The target is a galectin from Spiruromorpha.

Target sequence: MSEALPYVESIPGGLYPGRAIVLKGAVVHEPHQKRFAVELCCGLLVQGDHQDDKALHFNPRFDVNNSWFGGQADRQIVLNSMTGNRWGIEERYANVFKEGYPFSMRILALAEYYKKAHIFSSAALFFNLRSPFVLNVKAQFQIAVDGRHLCDYLHRIPVSEVKTLYIRGNVRIDTIEYQGDEGSPVVG

Starting binder, the first template: QSPAEYLQIIAAIMRYILFLQQRMQRRRQRGGGGNRAADAALNAEDERMIRALLRLLARLMRRLARAQ

In silico complex, binder last:
């Protein structure tokens, strides 16, 4: 059974670093709706003139030109956030979704962390640069589609402020799963 | 989530539904604004949101019942 849209959910247990949201569904063919959005919102006011903040707006677009002059299609994934009822700067990626096809996507919230990395090449050996170095990975959402990394999106709003999952547009959502180590749902 | 937390969220949803219903009613009573198609579109949007909030409310009521 798919979820009725628009879909509004109070995220059980809230959102926090280490928690992921997994959405399985499909992009649907809609003659009059060529975009869908998955949003992580800081309250229930998700539309209209006065909205709560949006930590993440994830917006795949499938617009086609129907202008005689070949007007501009938009077939990108647009990411943004809303603070104080104002959109920030867009981040755009190639649209990996296909109309009429199923998908699985994962949104993982992360705190800042550090990882070891090595440079190992002929140049590194020549200049004696064999020591490992540490990369700082900033607090971000990591987003994957069909098991492949799509993008990193730096937090513009503390992830702990997220309360609401809001989904709309030319999409069918079949399952919504929340994954996390601490604050895991108590079975009962 | 405790029963008290569910009840707080449920109350907030009910207040928002009432706000949306009142806003829709005000647009219907406005009359003579010269922009009836825009008001109708805005009311349709509010109605879709009310339906979504009622679905959420039903889910939260079931979660509350299990938490007790």
């Amino acid at each position: 059974m798919s979820e009725a849209l628009p879909y509004v959910e109070s995220i059980p247990g809230g959102l926090y670093p280490g928690r992921a949201i997994v959405l399985k569904g499909a992009v649907v063919h809609e003659p009059h709706q060529k975009r869908f959005a998955v949003e992580l919102c800081c309250g229930l006011l998700v539309q209209g003139d006065h909205q709560d903040d949006k930590a993440l707006h994830f917006n795949p677009r499938f617009d086609v030109n129907n202008s005689w002059f070949g007007g501009q299609a938009d077939r990108q994934i647009v990411l943004n956030s809303m603070t104080g009822n104002r959109w920030g700067i867009e981040e755009r990626y190639a649209n990996v979704f296909k109309e009429g096809y199923p998908f699985s996507m994962r949104i993982l919230a992360l705190a800042e962390y550090y990882k070891k990395a090595h440079i190992f090449s002929s140049a590194a050996l020549f200049f004696n640069l064999r020591s490992p170095f540490v990369l700082n990975v900033k607090a971000q959402f990591q987003i994957a589609v069909d098991g492949r990394h799509l993008c990193d999106y730096l937090h513009r709003i503390p992830v702990s402020e997220v309360k609401t999952l809001y989904i709309r547009g030319n999409v069918r959502i079949d399952t919504i799963e929340y994954q996390g180590d601490e604050g895991s749902p108590v079975v009962g | 989530q405790s029963p008290a937390e569910y009840l707080q969220i449920i109350a907030a949803i009910m207040r928002y539904i009432l706000f949306l219903q009142q806003r829709m009613q005000r647009r219907r009573q406005r009359g003579g604004g010269g922009n009836r198609a825009a008001d109708a579109a805005l009311n349709a949007e509010d109605e879709r949101m009310i339906r979504a909030l009622l679905r959420l409310l039903a889910r939260l009521m079931r979660r509350l019942a299990r938490a007790q």

All structures and outcomes here are computed, not measured, with each substitution judged by its predicted interface.

## Position 1

What happens when the binder's first residue changes from Q to E? The modelled interface deteriorates sharply. Q1 lightly brushes the target's I11, P12 and G13, whereas the variant cannot be placed reliably. The two side chains are similar in shape, so the added negative charge may be responsible.

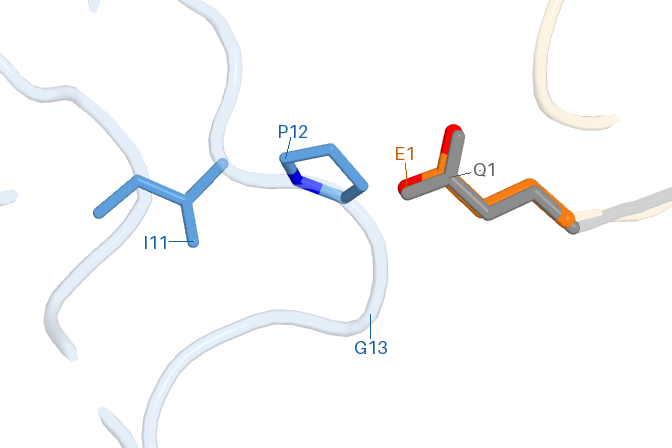
Q to E at position 1, overlaid on the template's pose, with the old side chain gray, the new one orange and target I11, P12 and G13 blue. Dashes in these pictures mark polar contacts in a single prediction; some don't hold up in repeat predictions, and the text doesn't count them.

## Position 16

How does Y to R at position 16, in the first helix, fare? It brings a large predicted loss. The tyrosine rests against target L44 and L45, while arginine hydrogen-bonds to target Q47 and touches G48. The binder shifts, gaining other contacts with those leucines but pulling its M49 off target V8 and V46. The leucine pair probably suits an aromatic ring better than a charge.

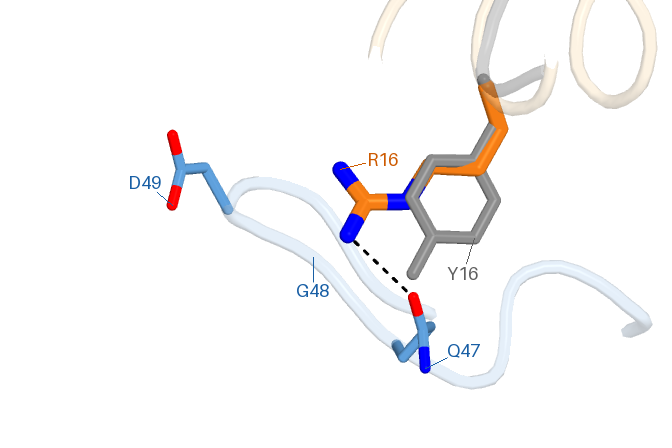
Y to R at position 16, with the template overlaid on the new pose, near target Q47, G48 and D49.

## Position 56

What does L to K at position 56 do in the second helix? It is predicted to diminish binding greatly. Leucine lies against target V8 and E9, and with lysine no dependable pose emerges. Although lysine could in principle pair with E9, this spot seems to prefer a hydrophobic side chain.

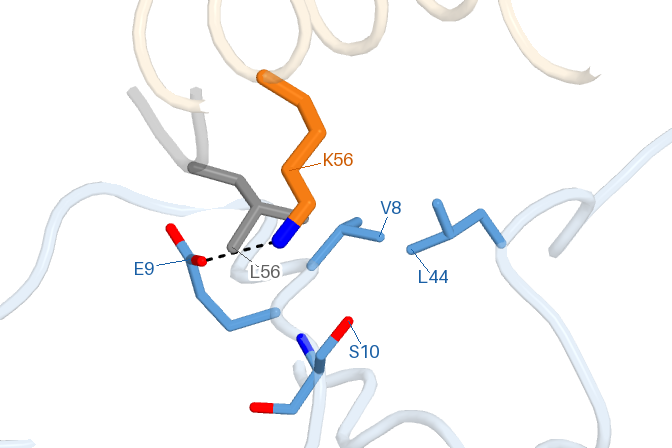
L to K at position 56, beside target V8, E9, S10 and L44.

## Position 42

And L to K at position 42, in the same helix? The modelled interface improves, and this variant becomes the template. Neither residue makes steady contact with the target, so contacts do not explain the gain. Lysine may simply be more comfortable facing water.

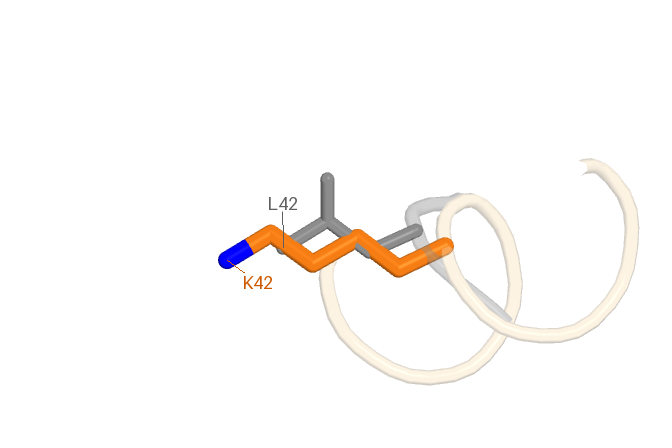
L to K at position 42, with no target residue close enough to show.

## Position 45

How much does E to N at position 45, a turn further along, matter? The predicted loss is severe. Glutamate leans on Q47 in a target loop, while the variant's placement is uncertain. Asparagine is shorter and neutral, so the loss of either reach or charge could be the cause.

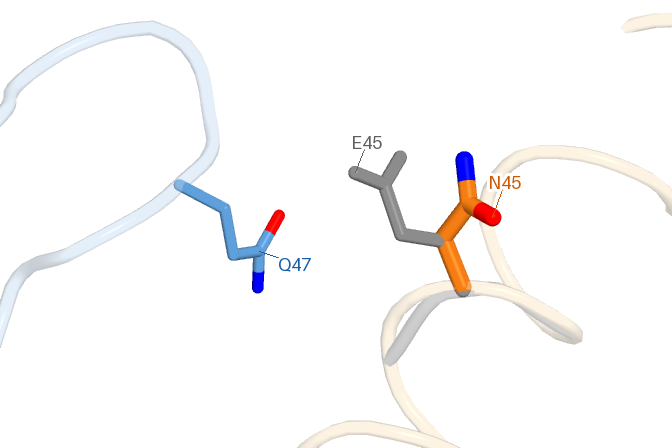
E to N at position 45, overlaid on the template's pose beside target Q47.

## Position 59

What follows from R to H at position 59, in the second helix? The modelled interface deteriorates markedly. Arginine lies against target Y7, hydrogen-bonds to the backbone of V8 and forms a salt bridge with E9. Histidine yields no convincing pose, probably because a short, mostly neutral ring cannot reproduce those interactions along the target's strand.

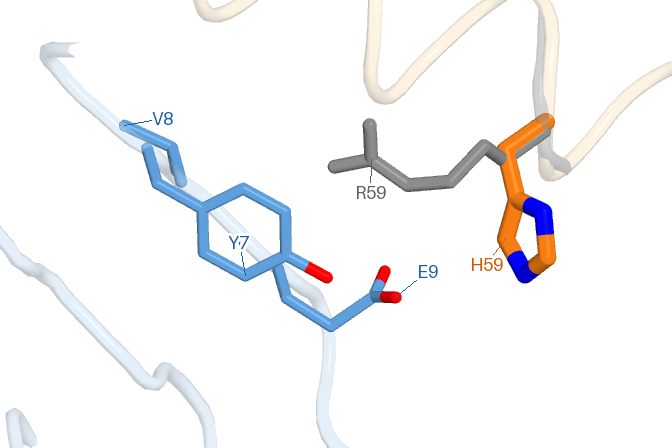
R to H at position 59, overlaid on the template's pose beside target Y7, V8 and E9.

## Position 12

How does the first helix take A to L at position 12? Predicted binding diminishes steeply. Alanine only grazes target L44, and with leucine the binder has no reliable placement. The space may be too tight for a larger side chain, even a hydrophobic one.

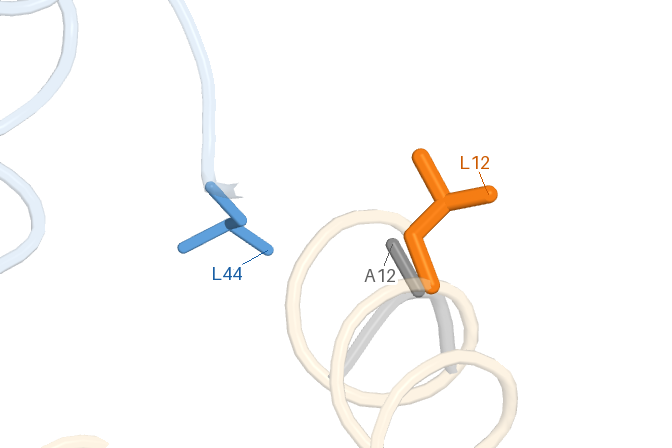
A to L at position 12, overlaid on the template's pose beside target L44.

## Position 49

What comes of M to W at position 49, in the second helix? A large predicted loss follows. Methionine nestles among target V8, V46, Q47 and Y166, where strands meet a loop. Tryptophan leaves the pose in doubt, suggesting that its rigid rings cannot fit where a flexible chain does.

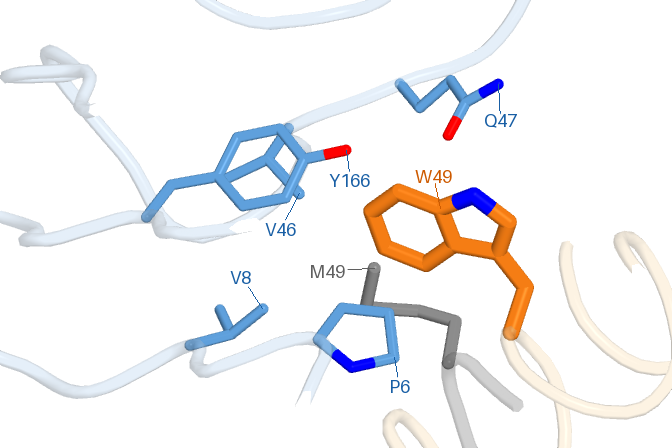
M to W at position 49, among target P6, V8, V46, Q47 and Y166.

## Position 13

What about I to T at position 13, in the first helix? It is predicted to boost binding, and T13 joins K42 in the template. Isoleucine presses against target L44, which threonine only skims, and the binder's L56 also loses its packing against target V8. These lost contacts do not explain the gain, though a smaller residue might let the helix settle more easily.

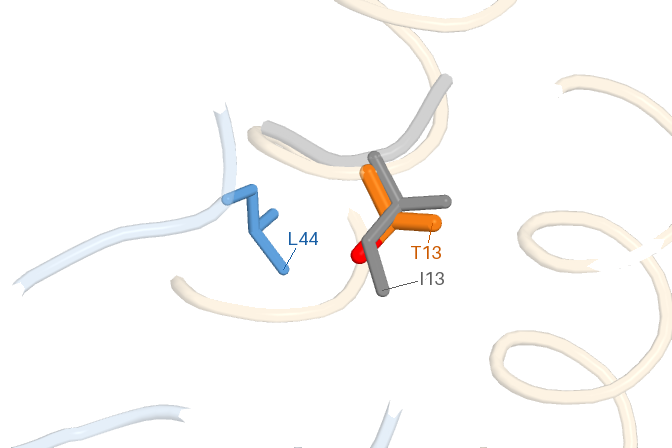
I to T at position 13, beside target L44.

## Position 60

Where does L to R at position 60, in the second helix, lead? The modelled interface deteriorates badly. Leucine makes only glancing contact with target S10, yet arginine leaves no trustworthy pose. So light a contact explains little, and the leucine may also help hold the binder's helices together.

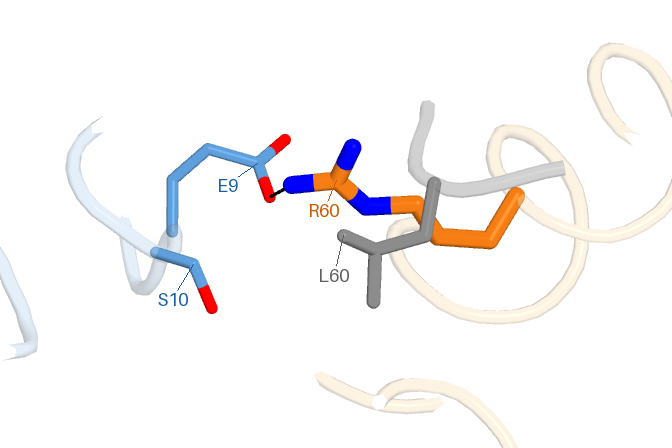
L to R at position 60, near target E9 and S10.

## Position 13 again

How does T to W at position 13 compare with the template? It gives a heavy predicted loss. Threonine's faint touch on target L44 gives way to an uncertain placement of the whole binder. With threonine ahead of isoleucine and tryptophan far behind, the position appears to favor a small side chain.

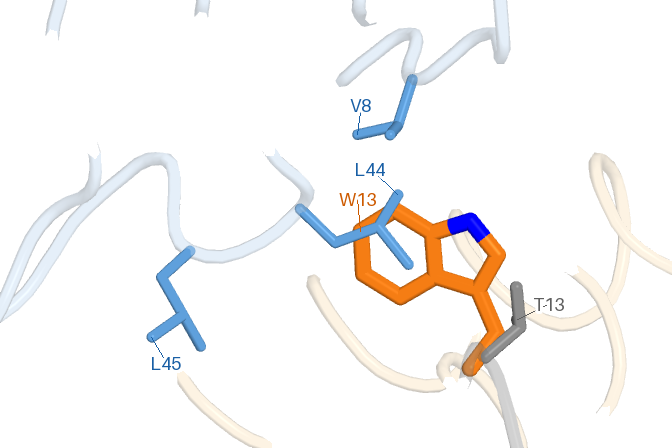
T to W at position 13, overlaid on the template's pose near target V8, L44 and L45.

## Position 34

What is the effect of G to P at position 34, in the loop between the helices? Predicted binding stays about the same, and the template keeps glycine. Neither residue steadily touches the target, and the loop seems to tolerate proline's stiffer backbone.

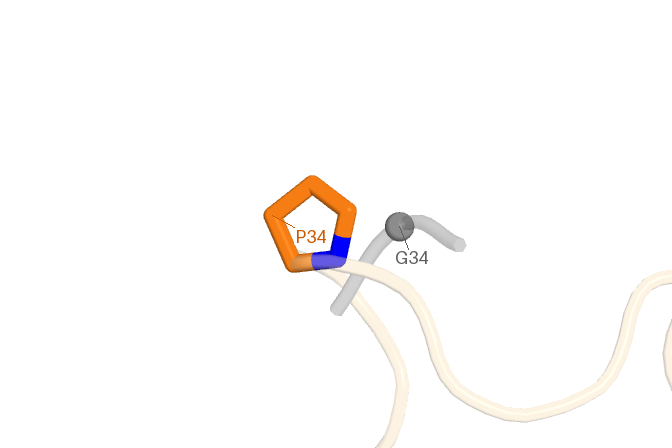
G to P at position 34, with the template overlaid on the new pose and no target residue near enough to draw.

## Position 55

How does R to Y at position 55, in the second helix, turn out? This substitution is predicted to diminish binding substantially. Arginine rests on target A4 and hydrogen-bonds to the backbone of P6, while the tyrosine variant finds no clear pose. A stiff ring probably cannot deliver a hydrogen-bond donor to the same spot.

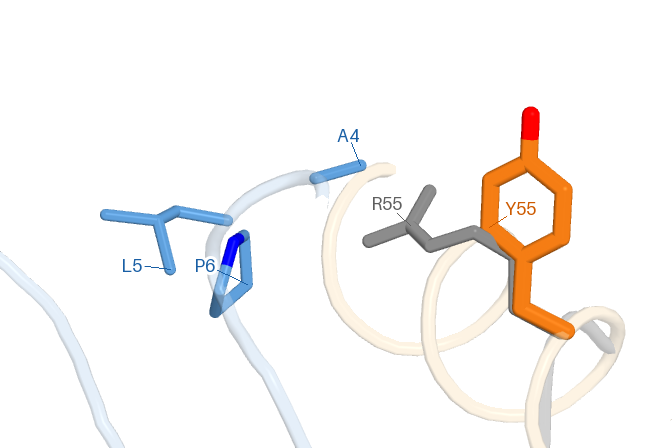
R to Y at position 55, overlaid on the template's pose beside target A4, L5 and P6.

## Position 38

What does A to E at position 38, early in the second helix, bring? The modelled interface holds roughly steady, so alanine stays. Neither side chain has a lasting contact with the target, and the new charge presumably points into solvent.

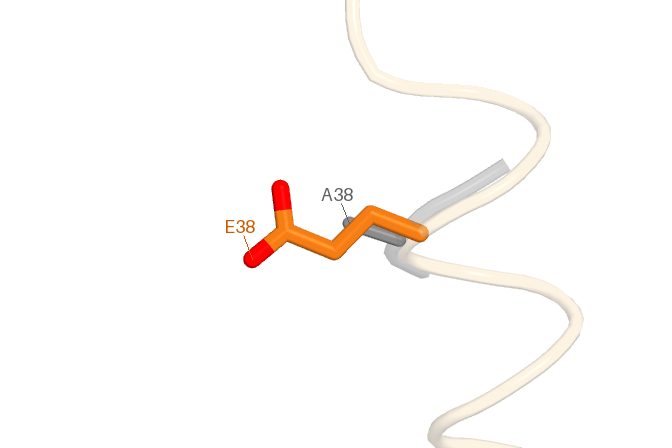
A to E at position 38, with no target residue close enough to show.

## Position 56 again

What happens with L to A at position 56? The predicted loss is large. In this template leucine sits against target E9, whereas alanine merely brushes V8. The binder's R63 loses its hydrogen bond to the backbone of target S10 and meets P12, while the binder's Y6 gains a hydrogen bond to target E182. Taken with the lysine variant, this suggests that position 56 needs both bulk and hydrophobicity.

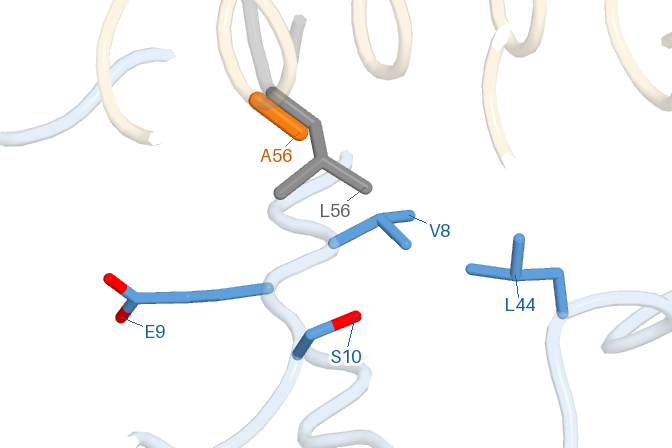
L to A at position 56, beside target V8, E9, S10 and L44.

## Position 18

How does L to A at position 18, in the first helix, play out? There is little predicted change, and the template retains leucine. Neither residue engages the target consistently, which probably explains why trimming the side chain matters so little.

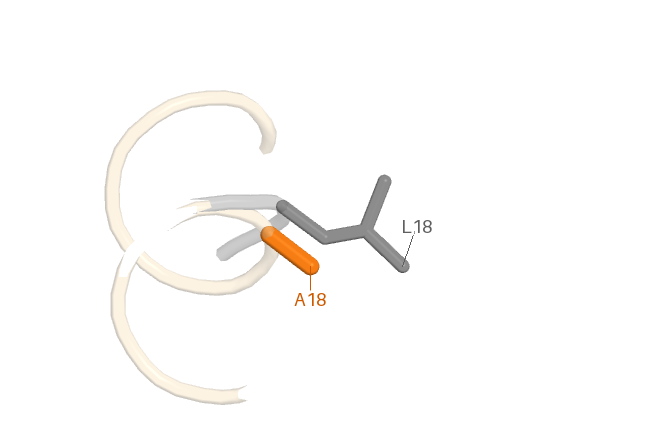
L to A at position 18, with no target residue near enough to draw.

## The resulting design

The best design carries L to K at position 42 and I to T at position 13. Its interface is modelled with confidence and represents a large predicted gain over the start.

Final sequence: QSPAEYLQIIAATMRYILFLQQRMQRRRQRGGGGNRAADAAKNAEDERMIRALLRLLARLMRRLARAQ

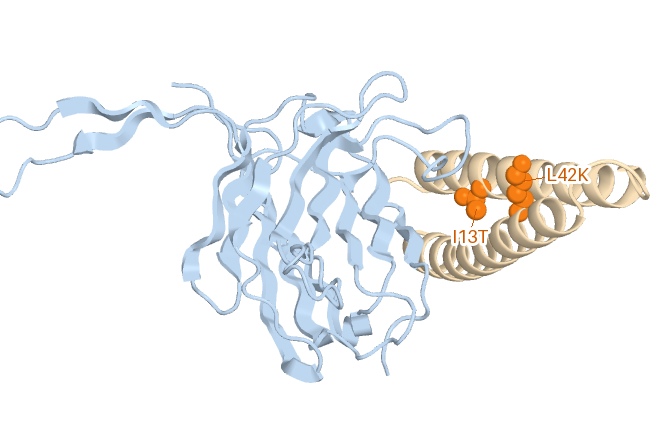
The whole final complex, with the target pale blue, the binder pale orange and the substituted side chains K42 and T13 as orange spheres.

The predictions favor a binder whose second helix lies along the target's A4 to S10 stretch, with arginines reaching its backbone. The binder's R55 hydrogen-bonds to target P6, R59 to target V8 and R63 to target S10, and the latter two also form salt bridges with target E9. The same helix does best with a flexible methionine at 49, a bulky hydrophobic leucine at 56 and glutamate at 45 against target Q47. Its R48 and A52 cover target P6, though these two, like R63, are untested by substitution.

On the first helix, the models favor tyrosine at 16 against target L44 and L45, with small residues at 12 and 13. Away from the interface, they prefer lysine to leucine at 42 and are indifferent to the substitutions tried at 18, 34 and 38.

The predictions argue against added bulk at binder positions 12, 13 and 49, rings in place of arginine at 55 and 59, and shorter side chains at 45 and 56. They also disfavor a positive charge at 16, 56 or 60 and a negative one at 1, so even positions that only brush the target deserve care.